# Mutating an antibody Fv against SdhE

The target was the FAD assembly factor SdhE: MDIDNKPRIHWACRRGMRELDISIMPFFEHDYDTLSDDDKRNFIRLLQCDDPDLFNWLMNHGEPTDQGLKHMVSLIQTRNKNRGPVAM

The starting Fv, with each chain numbered sequentially: VH: EVQLVESGGGLVQPGGSLRLSCVASGFTLSFNDVNWVRQAPGKGLEWLSYINFGGTKIYYADSVKGRFTISRDNAKNSMYLQMNSLRAEDTAVYYCVRRESQTLNQPDPTSDMSWGQGTLVTVSS VL: DIVMTQSPLSLPVTPGEPASISCRSSQSLVINGIIFLDWYLQKPGQSPQLLIYLGSFAASGVPDRFSGSGSGTDFTLKISRVEAEDVGVYYCMQELNPLTFGQGTRLEIK

Co-folded model of the target and the binder:
């Protein structure tokens, strides 16, 4: 996946759970352009995961075994915490 | 392959009850937020109810609050709409609807939402 | 519930001409720069299809003649040049809490 194909990546941020949309979409819109190329690749790899895994990781019910994915989950949580919640 | 199938519609008298079912195939419904939406003949879309993936958040439109109850049975990959105290204005095609996950591990779908084919409810004397 | 009001409800358009549909919400749909408003087209006999999501982003496969704009409580869908295939009913939908549709705008070729 090309890290510069932002329209395709943005579309992939829409999930089947509202809680995921309010975590992933704001991170992409506000933070993706500031990421290193390696972090962009890890974000794309995270978007290849199933919604249940993403939900559990982002809600601190377990963590990825892959270190790049683990870093990306932590980064999403940190950036979202600093920005504040999206009302649902 | 991915399908939502509604059933349970039919003709009912005012004040009666019906239970609609929605069965998913080709995906696991238990990880999706799900909605009921209806469309009366010749009219627009009306959202009715929402239940999140875990069943912990449930909302109803004011027009059906107190009369309709949404539920899900994740073991059966199904959700339900119990409709009580039916009125003539409840006559419509009823759809179950979920937002499709656009995860990159699957083919890029052309639709944001999966809609069932609908089940007709007619409330008439 | 968040009330969504569309105008016009009927929109006859000459092919090749622009069209514009307004949508107004009873409360702001914008939180932290995210616009919780989508636009759908329901063609005759079909399920609704997504055109624009989160205010201004085109869904996959949607022609670039469709654009969404607006903020706060006022939103607009524009079609730069209407084609015969664009006939149907257009809905705005808020996804902030949890969902509501506008009444629909029927676009017809005159």
């Amino acid at each position: 996946m090309d890290i510069d194909n932002k329209p395709r990546i943005h579309w992939a941020c829409r999930r089947g759970m509202r809680e995921l949309d309010i975590s992933i979409m704001p991170f992409f819109e506000h933070d993706y352009d500031t990421l290193s190329d390696d972090d962009k690749r890890n974000f794309i790899r995270l978007l290849q995961c199933d919604d249940p895994d993403l939900f559990n990781w982002l809600m601190n019910h377990g963590e990825p075994t892959d270190q790049g994915l683990k870093h990306m989950v932590s980064l999403i949580q940190t950036r979202n915490k600093n920005r504040g919640p999206v009302a649902m | 392959e991915v399908q939502l199938v509604e059933s349970g519609g039919g003709l009912v008298q005012p004040g009666g009850s019906l239970r609609l079912s929605c069965v998913a195939s080709g995906f696991t419904l238990s990880f999706n937020d799900v909605n009921w939406v209806r469309q009366a003949p010749g009219k627009g879309l009306e959202w009715l109810s929402y239940i999140n993936f875990g069943g912990t958040k449930i909302y109803y439109a004011d027009s059906v609050k107190g009369r309709f109850t949404i539920s899900r049975d994740n073991a059966k990959n199904s959700m339900y709409l119990q409709m009580n105290s039916l009125r003539a204005e409840d006559t419509a095609v009823y759809y179950c609807v979920r937002r499709e996950s656009q995860t990159l591990n699957q083919p890029d779908p052309t639709s944001d939402m999966s809609w069932g084919q609908g089940t007709l409810v007619t409330v008439s004397s | 519930d968040i009330v969504m009001t569309q105008s016009p409800l009927s929109l006859p358009v000459t092919p090749g001409e622009p069209a514009s549909i307004s949508c107004r919400s009873s409360q702001s749909l914008v939180i932290n720069g995210i616009i919780f408003l989508d636009w759908y087209l329901q063609k005759p006999g079909q399920s609704p299809q997504l055109l624009i999501y989160l205010g201004s982003f085109a869904a996959s496969g949607v022609p670039d003649r469709f654009s969404g704009s607006g903020s706060g409580t006022d939103f607009t869908l524009k079609i730069s040049r209407v084609e015969a295939e664009d006939v149907g009913v257009y809905y705005c939908m808020q996804e902030l809490n949890p969902l509501t549709f506008g009444q629909g705008t029927r676009l017809e070729i005159k």

Every structure and binding outcome here was predicted by a model rather than measured.

## 1. Heavy-chain Q102→G and light-chain E95→D

With Q102→G and E95→D, the antibody was predicted to grip SdhE more loosely than the starting design. Glycine kept the backbone hydrogen bond to target R14, but lost glutamine's packing there and its contacts with target W11. The shorter aspartate lost a salt bridge to R14. Either loss could have mattered.

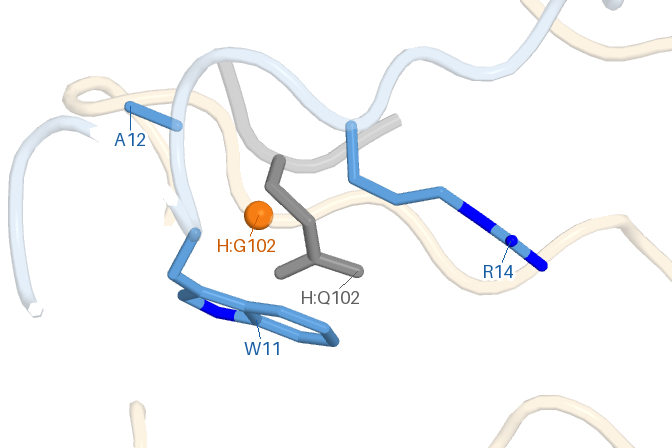
Heavy-chain Q102→G, with the old side chain gray, the new one orange, and target W11, A12 and R14 blue. Throughout, dashed lines are the polar contacts of just the one model drawn; the description keeps to bonds found in a majority of the models.

## 2. Light-chain F36→A and Y53→D

Predicted binding deteriorated with F36→A and Y53→D. Position 36 had no consistent contact before or after. Framework residue Y53 had rested against target W11 and R14, whereas aspartate offered only a salt bridge to R14, perhaps a poor trade for an aromatic surface.

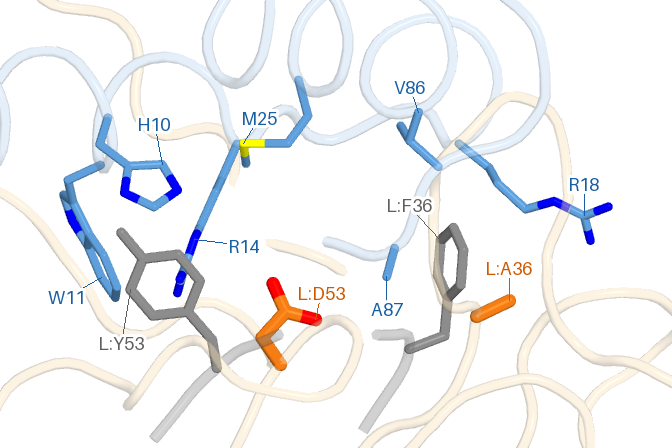
Light-chain F36→A and Y53→D, with target residues including W11, R14 and V86.

## 3. Heavy-chain N32→F and D33→N

With N32→F and D33→N, the modelled association seemed to weaken sharply. N32 had only grazed target G16, while D33 had lain against target M17 and hydrogen-bonded to the backbone on either side. The variant could not be placed reliably, leaving the cause unclear.

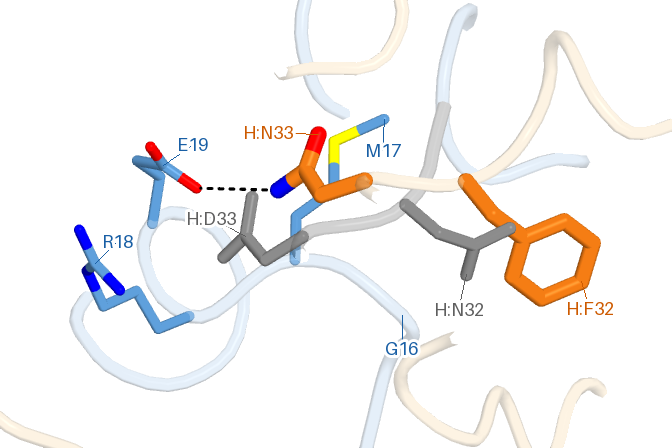
Heavy-chain N32→F and D33→N, with target G16 through E19.

## 4. Heavy-chain N32→D and T103→G

In the computed complex, the N32→D and T103→G variant bound less favorably than the starting design. Glycine lacks the hydroxyl that had bonded to the backbone of target L47 and C49. That is a plausible cost, though the new binding geometry was uncertain.

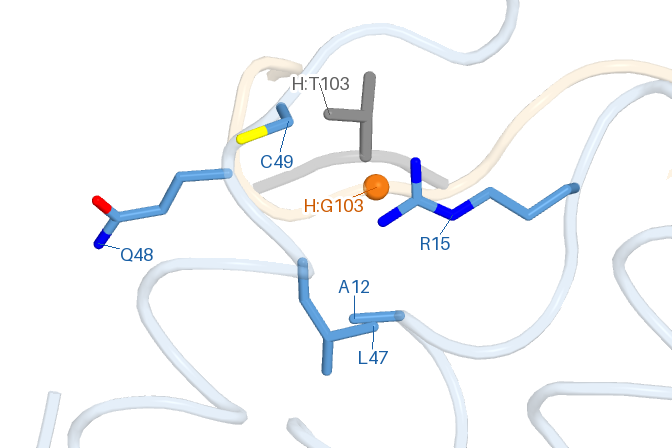
Heavy-chain T103→G, with target residues including L47, Q48 and C49.

## 5. Heavy-chain F31→W and light-chain I31→R

Predicted affinity climbed with F31→W and I31→R, making this variant the current lead. Tryptophan met target M17 and P52 as phenylalanine had, possibly covering them better with its larger ring. Arginine retained contact with target A87 but lost V86. Light-chain Y53 and S60 also gained contacts with target W11, so the benefit may have been partly indirect.

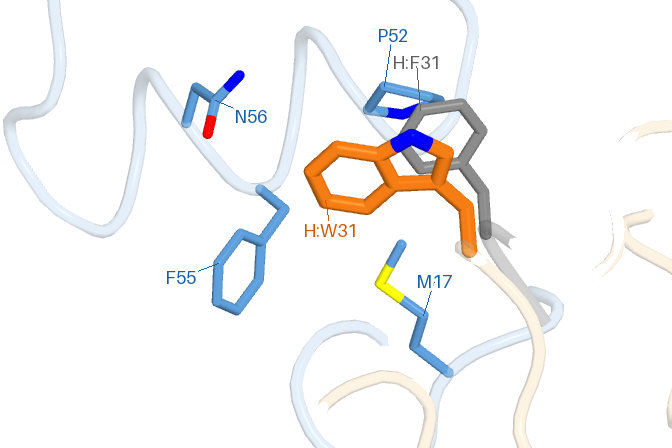
Heavy-chain F31→W, with target M17, P52, F55 and N56.

## 6. Heavy-chain T103→S and S111→G

T103→S and S111→G sent predicted binding down from the current lead. Serine preserved the hydrogen bonds to target L47 and C49, and position 111 went from no regular contact to brushing target W11. These contacts did not explain the decline.

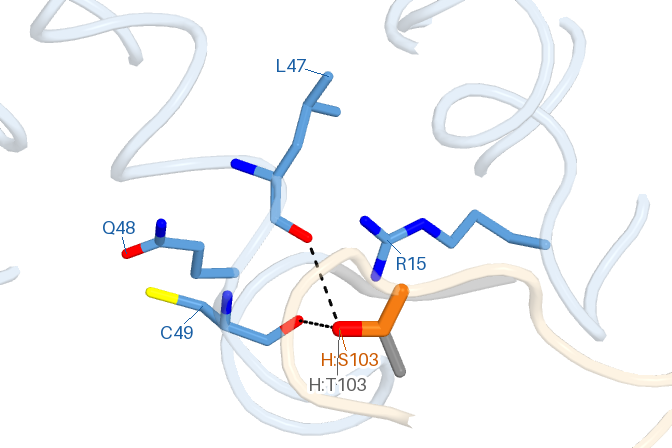
Heavy-chain T103→S, with target R15, L47, Q48 and C49.

## 7. Heavy-chain F53→L and L104→F

Once F53→L and L104→F were made, the expected grip was looser than the current lead's. Position 53 still met target M17 and F55. L104 had nestled among target M1, A12, L47 and Q48. Phenylalanine reached additional residues but lost the backbone bond to L47, and heavy-chain T103 lost its bonds to target L47 and C49. The bulkier ring may have displaced the loop.

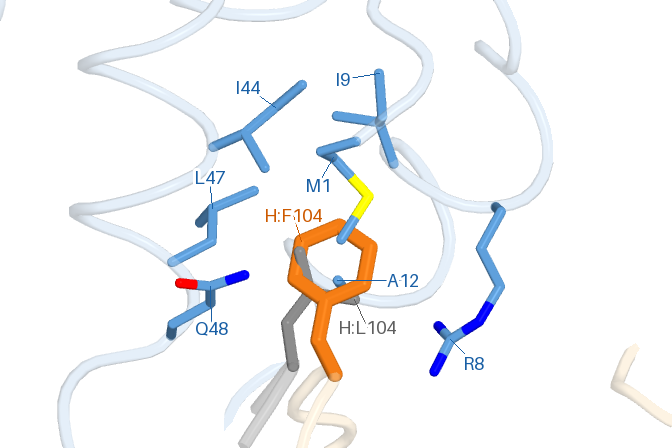
Heavy-chain L104→F, with target residues including M1, A12, I44 and L47.

## 8. Heavy-chain L104→D and light-chain S60→T

The L104→D and S60→T variant was modelled as binding less favorably than the current lead. Threonine kept serine's contact with target W11. Aspartate made no lasting contact, and neighboring heavy-chain T103 and N105 lost hydrogen bonds to the target backbone. A charge probably suited leucine's largely nonpolar site poorly.

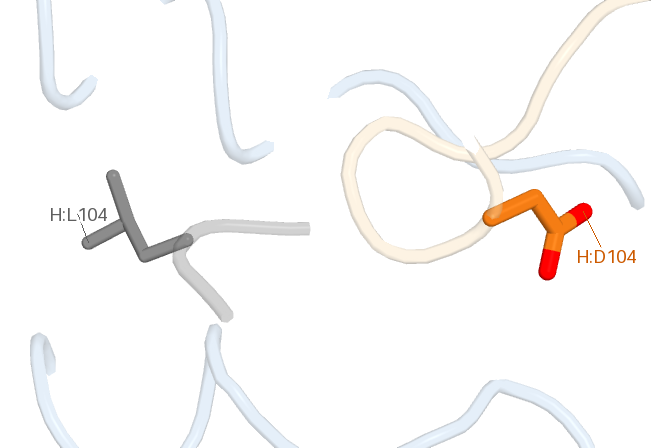
Heavy-chain L104→D, with the old binder laid onto the new pose and no target residue near enough to draw.

## 9. Heavy-chain N52→D and Q102→P

Computed affinity fell steeply with N52→D and Q102→P. Position 52 lost a faint contact with target E19, which aspartate might repel. Proline touched target A12 and R15 but gave up glutamine's packing and hydrogen bonds with W11 and R14. Its constrained backbone, which cannot donate a hydrogen bond, may have reshaped CDR-H3.

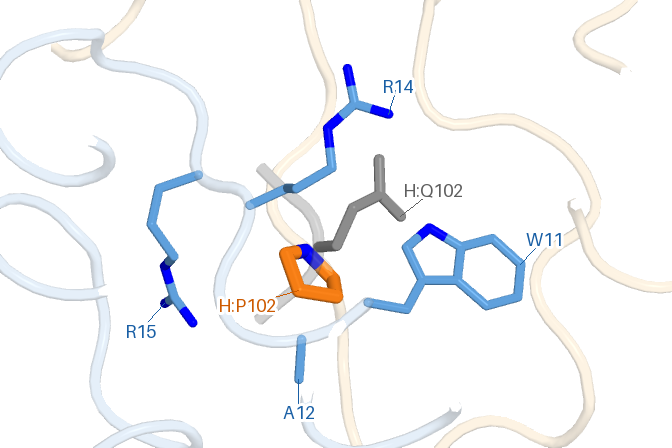
Heavy-chain Q102→P, with target W11, A12, R14 and R15.

## 10. Heavy-chain D112→P and light-chain E95→D

D112→P and E95→D took predicted binding far below the current lead. Both original residues had formed salt bridges with target R14. Removing one acid and shortening the other probably left that arginine less well paired, although the model gave no trustworthy arrangement to inspect.

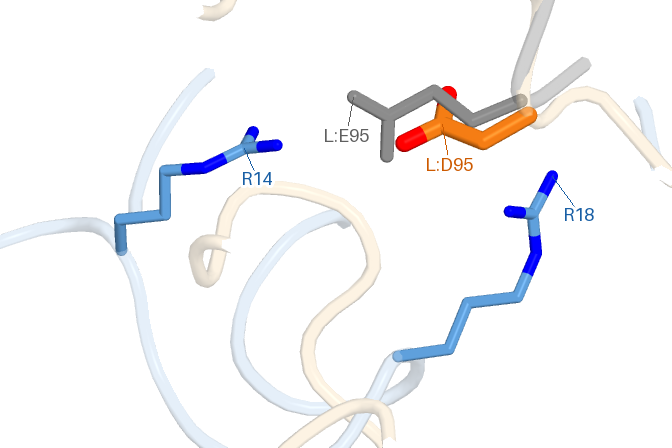
Light-chain E95→D laid onto the earlier design's pose, with target R14 and R18.

## 11. Heavy-chain S101→G and L104→S

With S101→G and L104→S, the modelled association seemed to deteriorate. Glycine surrendered packing against target R15 and a hydrogen bond to D51. S104 bonded to target D50 instead of filling leucine's site, while heavy-chain Q102 shifted its hydrogen bonds from target W11 and R14 to D51. The new polar contacts apparently did not compensate.

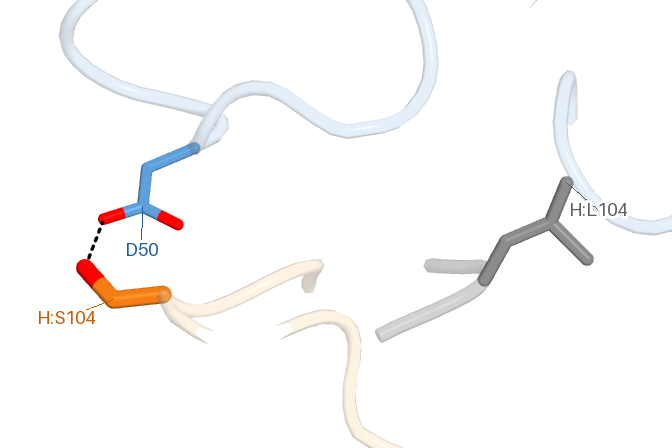
Heavy-chain L104→S near target D50, with the old binder laid onto the new pose.

## 12. Heavy-chain T103→S and light-chain N32→V

In the computed complex, the T103→S and N32→V variant bound more favorably and became the current lead. Serine again kept threonine's hydrogen bonds. Valine lost a bond to target P85 but retained the backbone bond to H30 and settled against P26 and R83. That packing is a plausible source of the gain, though neither mutation was tested alone.

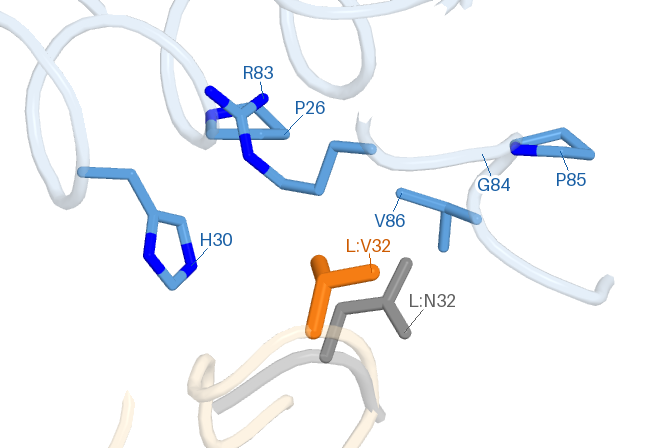
Light-chain N32→V, with target residues including P26, H30, R83 and P85.

## 13. Heavy-chain S101→P and Q102→G

With S101→P and Q102→G, expected affinity dropped far below the current lead's. Proline lost the hydrogen bond to target D51, and glycine kept only the backbone bond to target R14. Heavy-chain S103 also let go of target L47 and C49, suggesting that the disturbance spread along the loop.

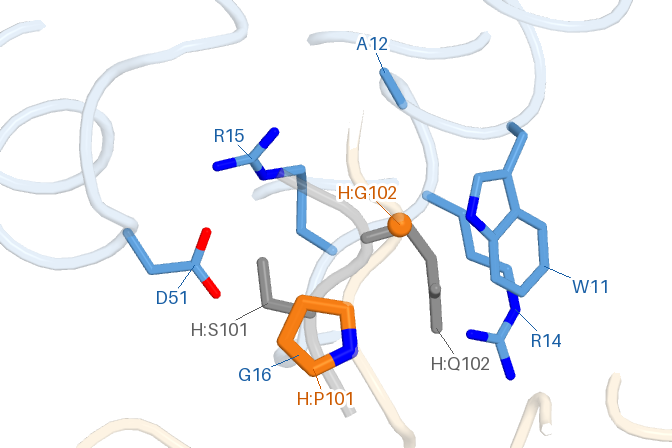
Heavy-chain S101→P and Q102→G, with target residues including W11, R14, R15 and D51.

## 14. Heavy-chain L104→Q and light-chain I34→V

L104→Q and I34→V sent computed binding sharply down. Glutamine maintained none of leucine's contacts, and its neighbors lost hydrogen bonds to target L47 and D50, again suggesting a site ill suited to polar groups. The smaller valine stayed against target M25 and E29 but no longer reached P26.

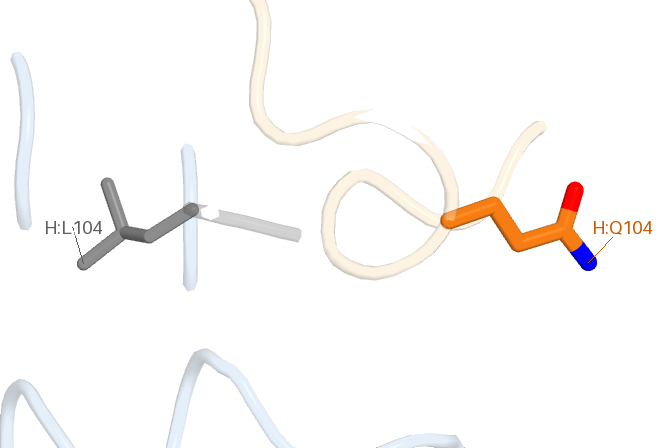
Heavy-chain L104→Q, with the old binder laid onto the new pose and no target residue within drawing range.

## 15. Heavy-chain N32→Y and P109→T

With N32→Y and P109→T, the antibody was predicted to grip more tightly, and it became the current lead. Tyrosine lay against target G16, which asparagine had only skimmed. Position 109 remained marginally in touch with target W11, and heavy-chain W31 lost contact with target M17. The new packing may have helped, but a ring was no guarantee: phenylalanine here had fared badly alongside heavy-chain D33→N.

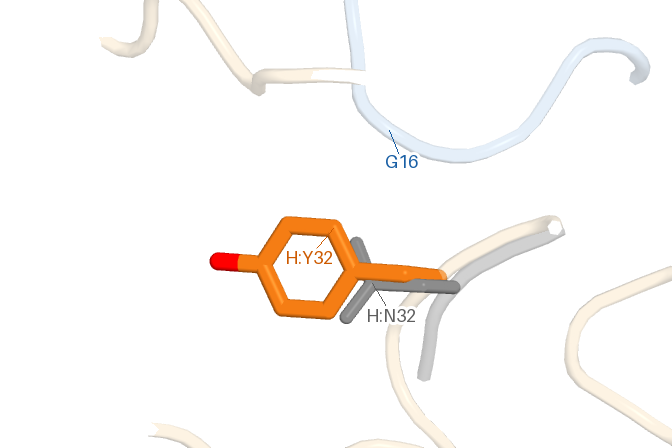
Heavy-chain N32→Y, with target G16.

## 16. Heavy-chain Q102→Y and L104→N

Predicted binding deteriorated greatly with Q102→Y and L104→N. Tyrosine kept the backbone bond to target R14, but lost the packing there and the hydrogen bond to target W11. Asparagine engaged only target Q48, abandoning M1, A12 and L47. Both changes plausibly loosened CDR-H3's hold.

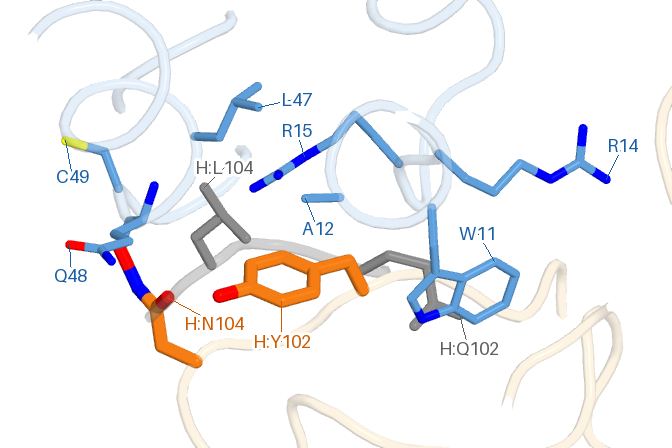
Heavy-chain Q102→Y and L104→N, with the old binder laid onto the new pose and target residues including W11, R14, L47 and Q48.

## What the predictions favor against SdhE

Variant 15 was the best design overall: VH: EVQLVESGGGLVQPGGSLRLSCVASGFTLSWYDVNWVRQAPGKGLEWLSYINFGGTKIYYADSVKGRFTISRDNAKNSMYLQMNSLRAEDTAVYYCVRRESQSLNQPDTTSDMSWGQGTLVTVSS VL: DIVMTQSPLSLPVTPGEPASISCRSSQSLVRVGIIFLDWYLQKPGQSPQLLIYLGSFAASGVPDRFSGSGSGTDFTLKISRVEAEDVGVYYCMQELNPLTFGQGTRLEIK

It carried heavy-chain F31→W, N32→Y, T103→S and P109→T, plus light-chain I31→R and N32→V. Its predicted binding was far better than the starting design's, and its interface was modelled with confidence.

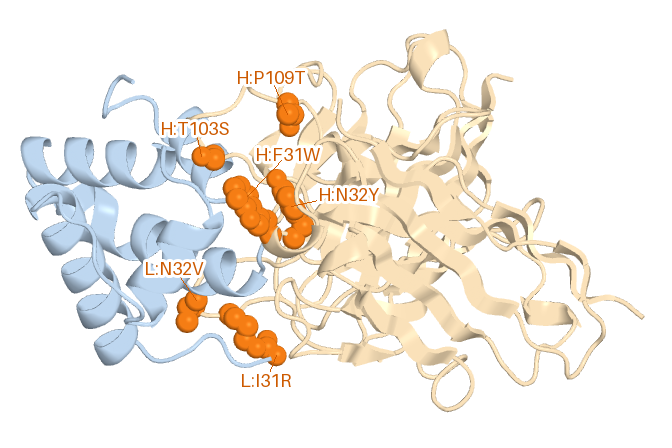
The final complex, with SdhE pale blue, the antibody pale orange and the mutated side chains as orange spheres.

Mutations came in pairs, so preferences at single positions are inferences. The predictions favor a heavy-chain CDR-H3 with leucine at 104 against target M1, A12 and L47, and glutamine at 102 against target W11 and R14. Small hydroxyl side chains suit heavy-chain 101 and 103, bonding respectively to target D51 and the backbone of L47 and C49.

They also favor surrounding target R14 with acids (heavy-chain D112, light-chain D38 and E95) and keeping aromatic light-chain Y53 against target W11. Every gain included a CDR1 mutation, leaving large aromatics at heavy-chain 31 and 32, and arginine and valine at light-chain 31 and 32.

The predictions argue against polar, charged or bulkier residues at heavy-chain 104, against glycine, proline or tyrosine at heavy-chain 102, and against removing or shortening the acids that reach target R14.